Side-chain swaps in a minibinder against a DUF3455 protein

The target is a DUF3455 domain-containing protein from Alphaproteobacteria, or possibly one domain of it: MTILQHRCPVAFTIATCLVCGSVWAQSAAEHHIWQDKRKFEPYSRTAKSITGAIRLSGNPDFATPGSKMAMTFGNGKKVGLTSVGASWRQWDETDDKKATAEVFKLSRDPGSLRNGNTLCGDPKSGPAQYVVFLERSTFGDSSPLLGMAVFGSKEVPHDINSQSLCGTFSYSTD

The starting design is a minibinder of 63 residues: MVEFPLDENRILVVSYYPETGGFAFQVKLRDGDGWVLKNEDVDISDELEERAKAAAIRAAAAQ

Computed backbone of the complex, before any changes:
Amino acid sequence: MTILQHRCPVAFTIATCLVCGSVWAQSAAEHHIWQDKRKFEPYSRTAKSITGAIRLSGNPDFATPGSKMAMTFGNGKKVGLTSVGASWRQWDETDDKKATAEVFKLSRDPGSLRNGNTLCGDPKSGPAQYVVFLERSTFGDSSPLLGMAVFGSKEVPHDINSQSLCGTFSYSTD
Amino acid sequence: MVEFPLDENRILVVSYYPETGGFAFQVKLRDGDGWVLKNEDVDISDELEERAKAAAIRAAAAQ
């Protein structure tokens, strides 16, 4: 049996190639701001009053479930982040459009942060269980913000309208 | 704690913490017949922010 590249067996060329082209382009890994090992200065009032600057460190690969990062808050507290995977839904509380985001499970609620505040504030809204990172464009793509949404339920959040949403924060990338 | 209506669906809530001199900015969001308090950021003017902080300081002193 002679194997020809342009005529691979039906399963490989018709369905598999289209699926691979649209879904499994693994070598074309996306890169997003939350994969950068760096400090991010607080931009939103919630970030300024609650988290301070945050430092992200760890896994550079986007949307690899089980991959780990760490987040260090302005007061020095550190929590682990375990990826649940990518999501393309409405994640910006100020925008009806879908955004690419990554959902992370927190290793724990960090408790008291800047000014004695917590990620969820209201005790009934916590403990914080998930964070979702997204990029927010302010003027096209010249100065994106790092967005962070926090959710206080054991259920994995579906989008920004999940009732477990307890806080939104943004950080400067400059 | 002090409250400032932003529109028919949102109320700005500002707290002052004397121990640290810090503030918290929260939002009550309309949810049916009631309100849900969240740590959601809002776009407010510098003038409103300074008024809200001053009022929160006064409210904390009255406590």
């Amino acid at each position: 049996m002679t194997i020809l590249q342009h005529r691979c067996p039906v399963a490989f060329t018709i369905a598999t190639c289209l699926v691979c082209g649209s879904v499994w382009a693994q070598s074309a890994a996306e890169h997003h701001i939350w994969q950068d090992k760096r400090k991010f200065e607080p931009y939103s009032r919630t970030a300024k009053s609650i988290t301070g600057a945050i430092r992200l460190s760890g896994n550079p690969d986007f949307a690899t479930p089980g991959s780990k990062m760490a987040m260090t808050f302005g007061n020095g507290k550190k929590v682990g982040l375990t990826s649940v995977g990518a999501s393309w839904r409405q994640w910006d509380e100020t925008d009806d459009k879908k955004a690419t985001a990554e959902v992370f499970k927190l290793s724990r609620d960090p408790g008291s942060l800047r000014n004695g505040n917590t990620l969820c504030g209201d005790p009934k809204s916590g403990p914080a269980q998930y964070v979702v990172f997204l990029e927010r464009s302010t003027f096209g793509d010249s100065s994106p913000l790092l967005g962070m949404a926090v959710f206080g339920s054991k259920e994995v959040p579906h989008d920004i309208n999940s009732q477990s949403l307890c806080g939104t924060f943004s950080y400067s990338t400059d | 704690m002090v409250e400032f209506p932003l529109d028919e669906n949102r109320i700005l809530v500002v707290s002052y913490y004397p121990e640290t001199g810090g503030f918290a900015f929260q939002v009550k969001l309309r949810d049916g017949d009631g309100w849900v308090l969240k740590n959601e950021d809002v776009d407010i003017s510098d003038e409103l922010e300074e008024r809200a902080k001053a009022a929160a300081i006064r409210a904390a002193a009255a406590q």

All the structures and binding effects described here are computed, and none comes from a laboratory measurement.

The binder lays its fourth strand alongside a target strand, with binder Asn39 pairing backbone to backbone with target Cys166 and Thr168. Next to it, binder Lys38 lies against target Leu165 and Cys166. A target helix presents Arg45, which meets binder Phe25, Val42, Ile44 and Glu49. Elsewhere, binder Tyr17 and Thr20 reach a target loop carrying Asn115 and Asn117. Each round makes its swaps on the current lead, meaning the best design so far, and is judged against it.

Round 1. Per the model, G22D probably leaves recognition of the target about the same. Gly22, on the binder's third strand, only grazes target Asn115. Aspartate rests against that residue, hydrogen bonds to it and forms a salt bridge with target Arg114. These contacts may only repay the cost of taking a charged group out of water. The swap is not kept.

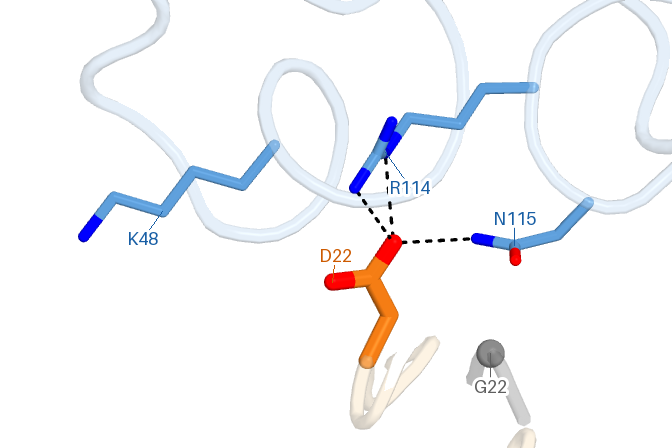
G22D beside target Lys48, Arg114 and Asn115, with the old residue in gray, the new side chain in orange and target residues in blue. Here and below, any dashes link polar atoms that lie close in one sampled model; the text counts only contacts that most of the models share.

Round 2. The modeled complex suggests that L37S loosens binding relative to the current lead. Leu37, on the binder's fourth strand, makes only glancing contact with target Ser125, and the serine variant cannot be placed reliably on the target. So light a contact does not explain the loss, though leucine may help hold the strand in shape. Leu37 stays.

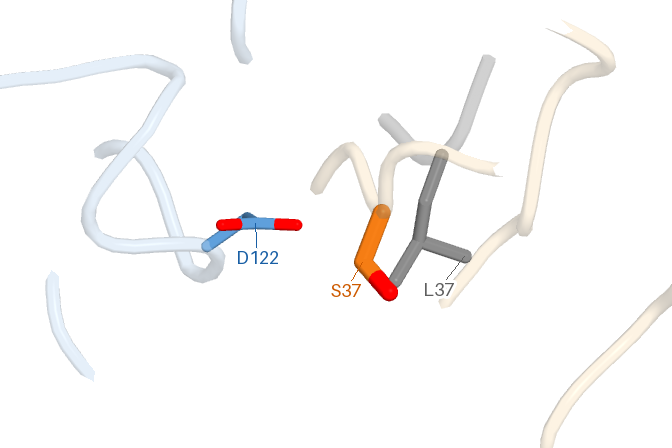
L37S, shown with target Asp122.

Round 3. Evaluating I44K+E49G suggests much poorer binding. In the lead, binder Ile44 lies against target Arg45 from a loop and hydrogen bonds to it through the backbone, while Glu49 on the binder's helix makes a salt bridge to it. The variant has no dependable docked position. Removing an acid and adding a positive charge near arginine are both plausible causes, but they cannot be separated here. Neither swap is kept.

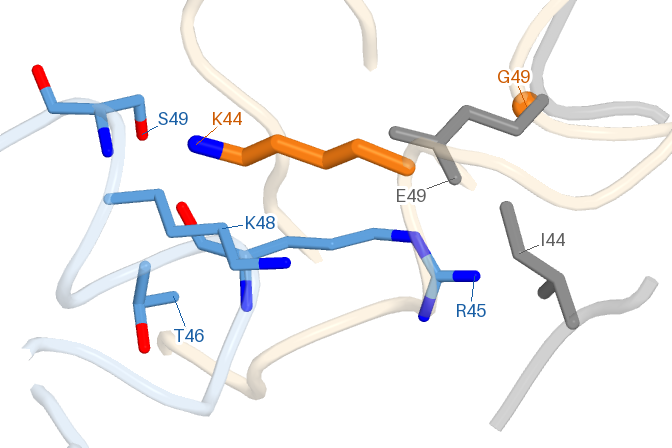
I44K+E49G laid onto the earlier design's pose, with target Arg45, Thr46, Lys48 and Ser49.

Round 4. With D43T, binding is expected to decrease relative to the current lead. Binder Asp43 sits in a loop and has no persistent contact with the target, and the variant's placement is uncertain, so the contacts offer no explanation. Aspartate might favor the loop shape that brings its neighbors to target Arg45. The lead is unchanged.

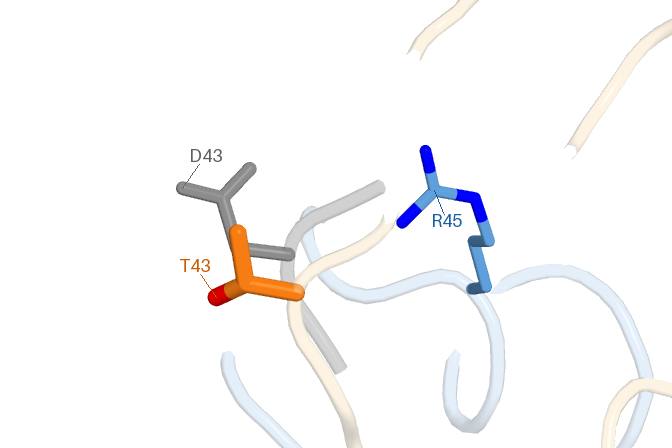
D43T, shown with target Arg45.

Round 5. Set against the current lead, N39Y is predicted to bind far more weakly. Besides pairing the strands, binder Asn39 tucks against target Ile50 and hydrogen bonds to the backbone of target Thr118 and Leu119. With tyrosine, no convincing complex emerges. The likely reading is that the ring is too large for this recess, and the swap is dropped.

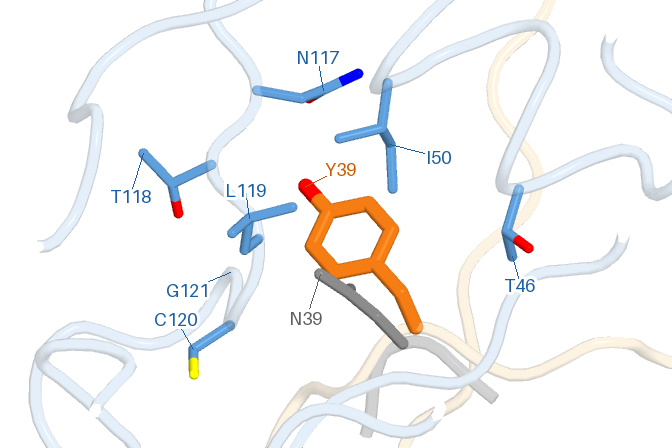
N39Y among target Thr46, Ile50 and the loop from Asn117 to Gly121.

Round 6. When it comes to F25Q+E40T, modeled binding gets worse. Phe25 on the binder's third strand leans on target Arg45, while Glu40 on its fourth only brushes target Thr46, Leu165, Gly167 and Thr168. The variant settles into no trustworthy arrangement. Losing an aromatic face beside arginine could be costly, although either swap may be responsible. Both are set aside.

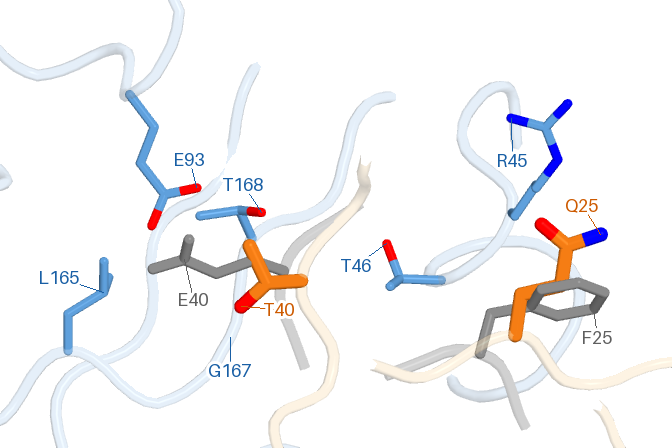
F25Q+E40T with target Arg45, Thr46, Glu93, Leu165, Gly167 and Thr168.

Round 7. According to the model, E40L probably enhances recognition of the target. Where the binder's glutamate only skims the surface, leucine settles onto target Leu165 and Gly167. A leucine beside a glycine offers a fairly nonpolar patch, which presumably suits a hydrocarbon better than a carboxylate, especially with target Glu93 nearby. E40L is carried forward in the new lead.

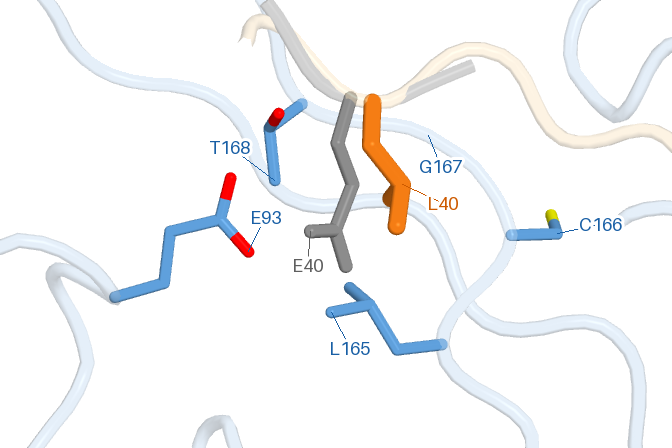
E40L with target Glu93 and the stretch from Leu165 to Thr168.

Round 8. The modeled complex indicates that I44E loosens binding. In the current lead, binder Ile44 rests against target Arg45. Glutamate gives up that contact and makes a backbone hydrogen bond to the arginine, with no salt bridge despite the opposite charges. Nonpolar cover for Arg45 seems more useful here than another acid, and Ile44 stays.

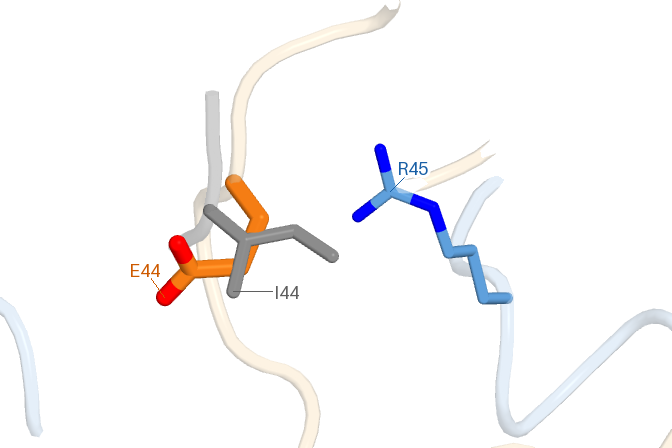
I44E beside target Arg45.

Round 9. Assessing E49R suggests much poorer binding. The binder's new arginine still touches target Arg45, but the salt bridge gives way to two positive charges close together, and binder Val42 loses its backbone hydrogen bond to Arg45. Repulsion in place of attraction is the likely cause, consistent with round 3, where the acid is also removed. Glu49 is retained.

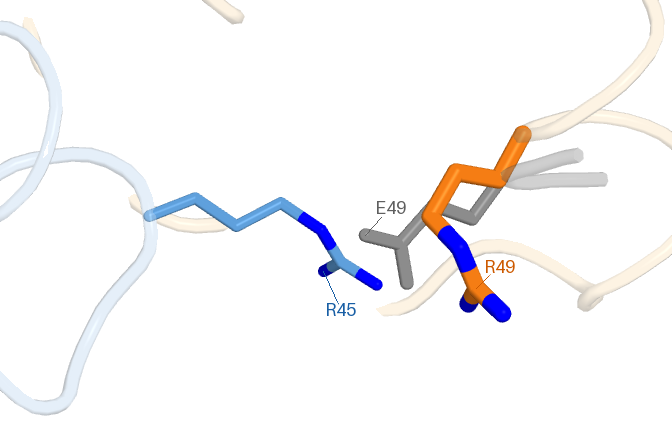
E49R beside target Arg45.

Round 10. Once K38I is made, binding is expected to fall below that of the current lead. Binder Lys38 lies along target Leu165 and Cys166 and hydrogen bonds to the backbone of target Gln163 and Leu165. Isoleucine keeps only the Cys166 contact, and binder Leu40 also loses its hold on target Leu165 and Gly167. A short, branched hydrocarbon apparently cannot replace lysine's reach and amino group. The lead stands.

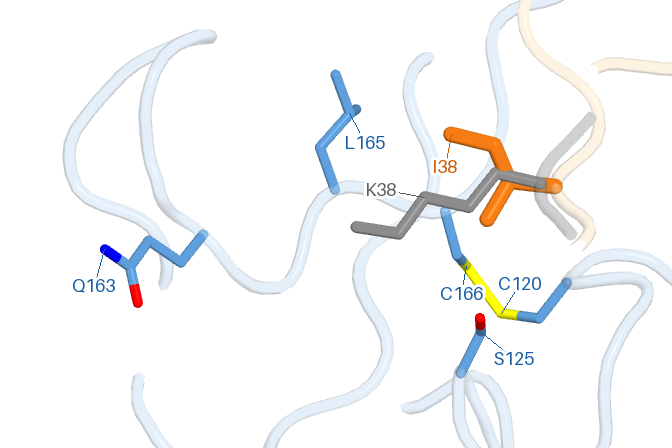
K38I with target Cys120, Ser125, Gln163, Leu165 and Cys166.

Round 11. Compared with the current lead, F25W+V42I is predicted to bind more tightly. Binder Trp25 lies against target Arg45 as phenylalanine does, and Ile42 in the binder's loop keeps valine's backbone hydrogen bond to it. The contacts alone therefore do not explain the gain. The larger indole may be a better partner for the arginine's charge, but neither swap is tested alone. Both join E40L in the lead.

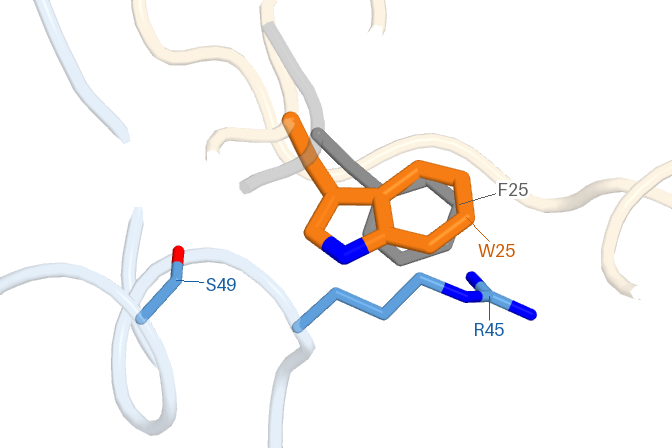
F25W with target Arg45 and Ser49.

Round 12. As for K38F, computed binding gets much worse. Phenylalanine has no side-chain donor to replace the hydrogen bonds from binder Lys38 to the backbone of target Gln163 and Leu165, and the variant cannot be positioned with confidence. As with isoleucine, hydrophobicity seems insufficient, and a rigid ring may also fit badly. Lys38 stays.

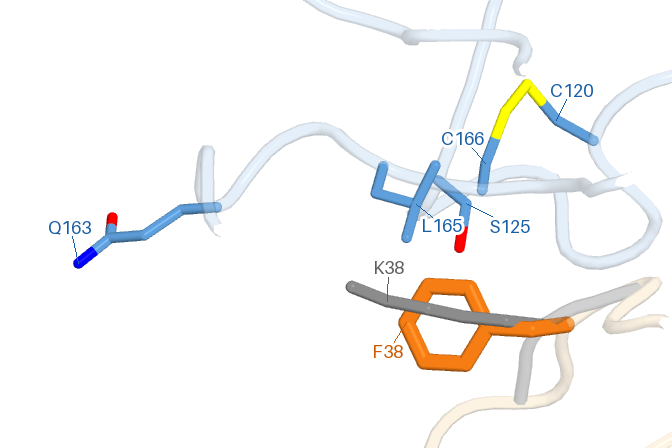
K38F with target Cys120, Ser125, Gln163, Leu165 and Cys166.

Round 13. Per the model, W25Y+D41H probably impairs recognition severely. In the lead, binder Trp25 covers target Arg45, while binder Asp41, just past the fourth strand, touches target Ser44 and bonds through its backbone to target Thr168. The variant has no well-defined binding mode. The smaller ring, the loss of an acid near target arginines, or both could be responsible. The pair is discarded.

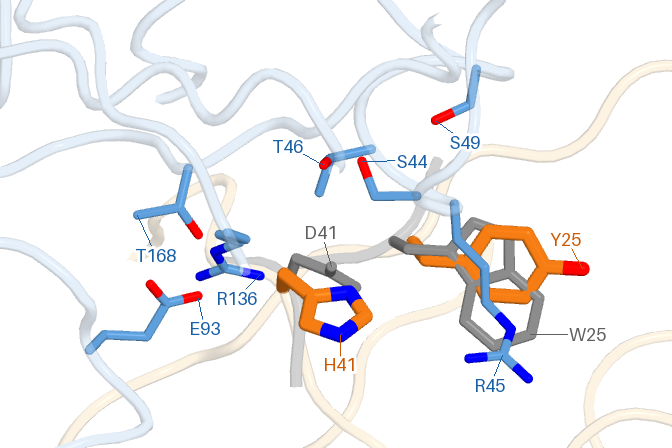
W25Y+D41H with target Ser44, Arg45, Arg136 and Thr168 among the residues drawn.

Round 14. The modeled complex suggests that K38M+L40W greatly loosens binding. Binder Met38 still lies along target Leu165 and Cys166 but lacks lysine's hydrogen bonds, and binder Trp40 meets target Glu93 instead of Leu165 and Gly167. Binder Asp41 loses its backbone bond to target Thr168 and engages target Arg45 through close contact, a hydrogen bond and a salt bridge. Those gains apparently cannot offset the losses along the strand, whichever swap causes more of the damage. Neither is kept.

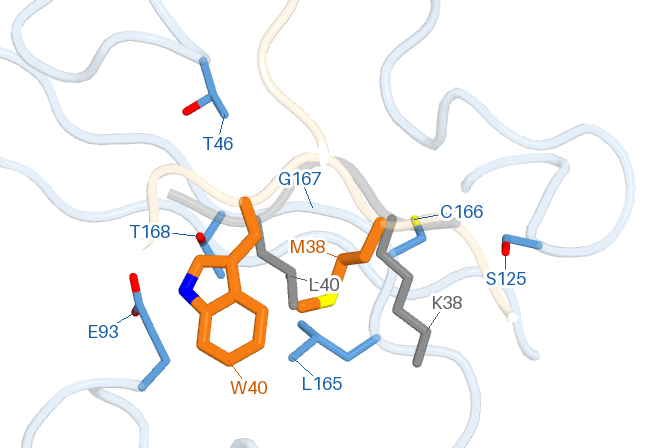
K38M+L40W with target Thr46, Glu93, Ser125 and Leu165 through Thr168.

Round 15. Evaluating N39V suggests poorer binding. Binder Val39 preserves the strand pairing with target Cys166 and Thr168 and nestles among target Thr46, Ile50, Cys120 and Phe169. It cannot make asparagine's hydrogen bonds to the backbone of target Thr118 and Leu119, however. The extra nonpolar contact probably fails to pay for leaving those groups without their partner. Asn39 stays.

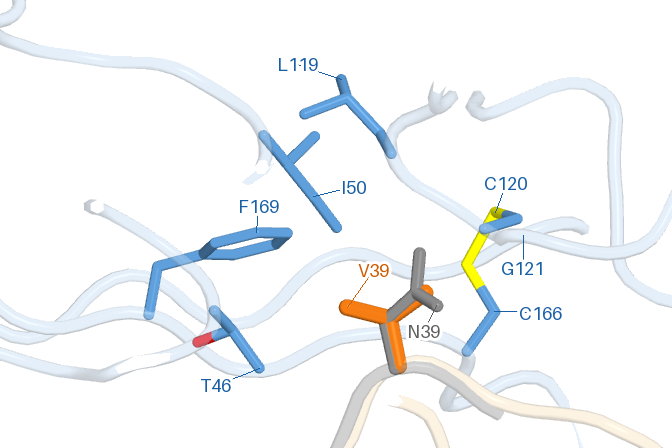
N39V among target Thr46, Ile50, Leu119, Cys120, Gly121, Cys166 and Phe169.

Round 16. With N39S, binding is expected to decrease. Serine keeps the strand pairing and bonds to the backbone of target Thr118, Leu119 and Gly121, and binder Trp35 and Leu37 gain backbone bonds to target Lys124 and Asp122, respectively. However, the contact with target Ile50 disappears, and binder Glu49 no longer sits snugly against target Arg45. Taken with valine and tyrosine, this suggests that the recess needs both hydrogen bonding and a close fit. The lead is unchanged.

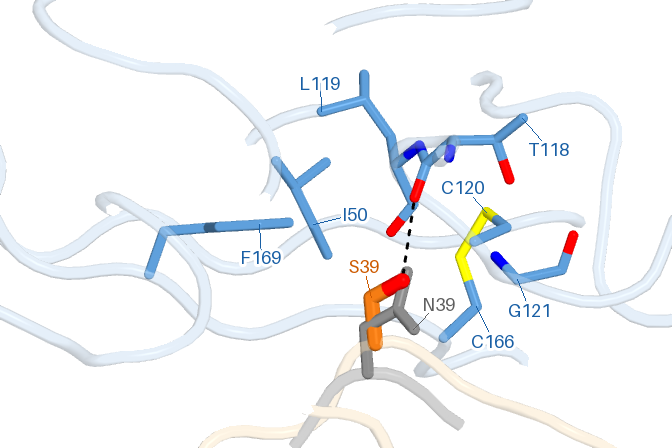
N39S among target Ile50, Thr118 through Gly121, Cys166 and Phe169.

Round 17. Against the current lead, L40N is predicted to bind far more weakly. Binder Asn40 exchanges leucine's contacts with target Leu165 and Gly167 for a hydrogen bond to target Glu93, and binder Leu37 loses a backbone bond to target Ser125. Because asparagine is roughly leucine's shape, polarity is the likelier problem. Leu40 is retained.

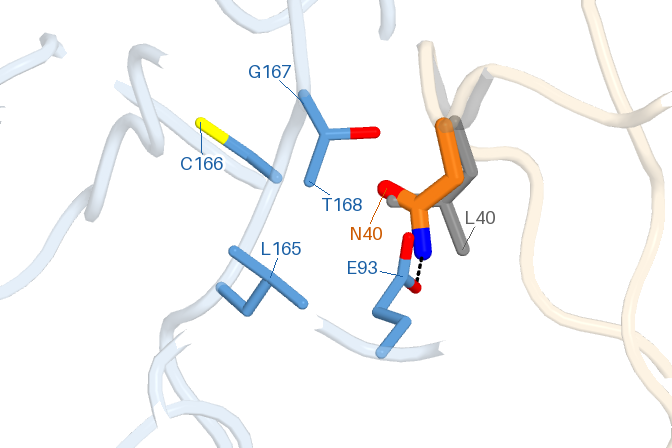
L40N with target Glu93 and Leu165 through Thr168.

Round 18. When it comes to Y17N, modeled binding gets better. Tyr17, on the binder's second strand, leans on target Asn115 and hydrogen bonds to target Asn117, whereas asparagine bonds to the backbone of Asn115. Binder Thr20 now rests against Asn115 too, and the backbone of binder Phe23 bonds to Asn117, although binder Leu40 loses contact with target Gly167. The shorter side chain may let this target loop approach more closely. Y17N is carried forward.

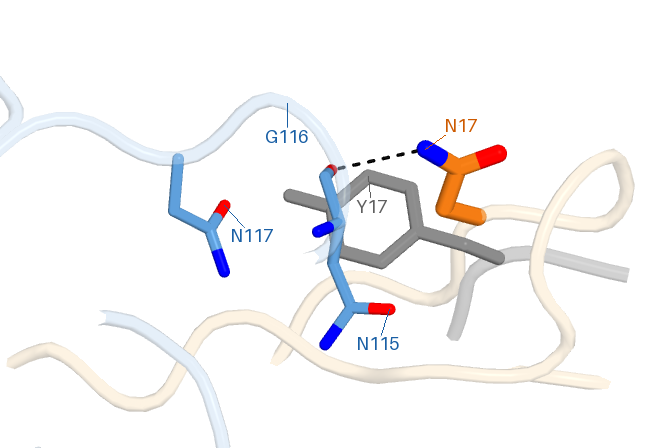
Y17N with target Asn115, Gly116 and Asn117.

Round 19. According to the model, L40S probably impairs recognition severely. Like asparagine, serine hydrogen bonds to target Glu93 and gives up the contact with target Leu165. Binder Leu37 also loses its backbone bond to target Ser125, and binder Lys38 its bond to the Leu165 backbone. Leucine thus appears to help seat its neighbors along the strand, and it stays.

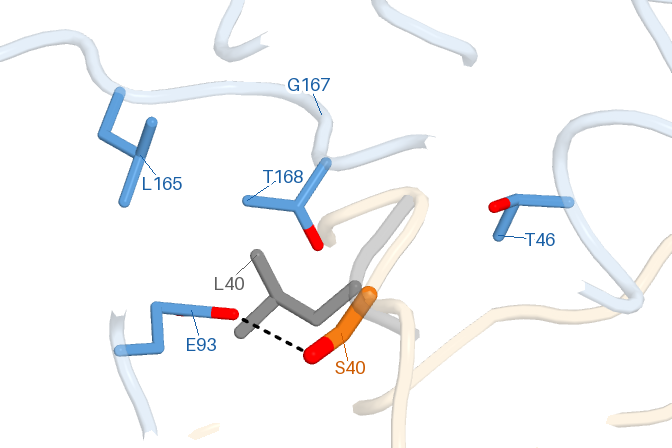
L40S with target Thr46, Glu93, Leu165, Gly167 and Thr168.

The best design overall carries Y17N+F25W+E40L+V42I. It is predicted to bind far better than the starting design, and its interface is modeled with confidence.

Its sequence is: MVEFPLDENRILVVSYNPETGGFAWQVKLRDGDGWVLKNLDIDISDELEERAKAAAIRAAAAQ

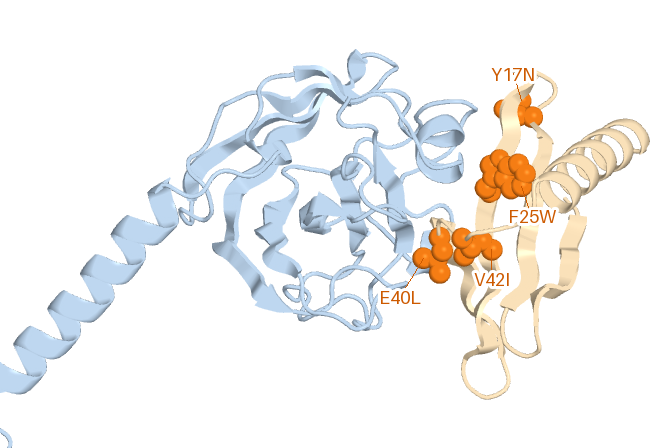
The whole final complex, with the target in pale blue, the binder in pale orange and the side chains that differ from the start as orange spheres.

The predictions favor a binder whose fourth strand is well seated against target Leu165 through Thr168. At binder position 38 they prefer lysine, which both lies along the surface and hydrogen bonds to the target backbone. At 39 they prefer asparagine, which reaches target Ile50 while bonding to the backbone of Thr118 and Leu119. At 40 they prefer a medium-sized nonpolar side chain, leucine, resting on target Leu165.

Around target Arg45, the favored arrangement is an aromatic ring at binder position 25, a nonpolar side chain at 44 and an acid at 49. Trp25 and Ile42 are supported only as a pair. At the target's Asn115 loop, a compact asparagine is preferred to tyrosine at binder position 17. Binder Leu37 and Asp43 are also worth keeping, although their contacts do not fully show why.

The predictions argue against hydrophobic replacements for binder Lys38, a bulky, nonpolar or undersized residue at 39, small polar residues at 40, an acid at 44 and a positive charge at 49. Added hydrogen bonds and salt bridges are no assurance of better predicted binding, particularly when they come at the expense of close contact with target Arg45, Ile50 or Leu165.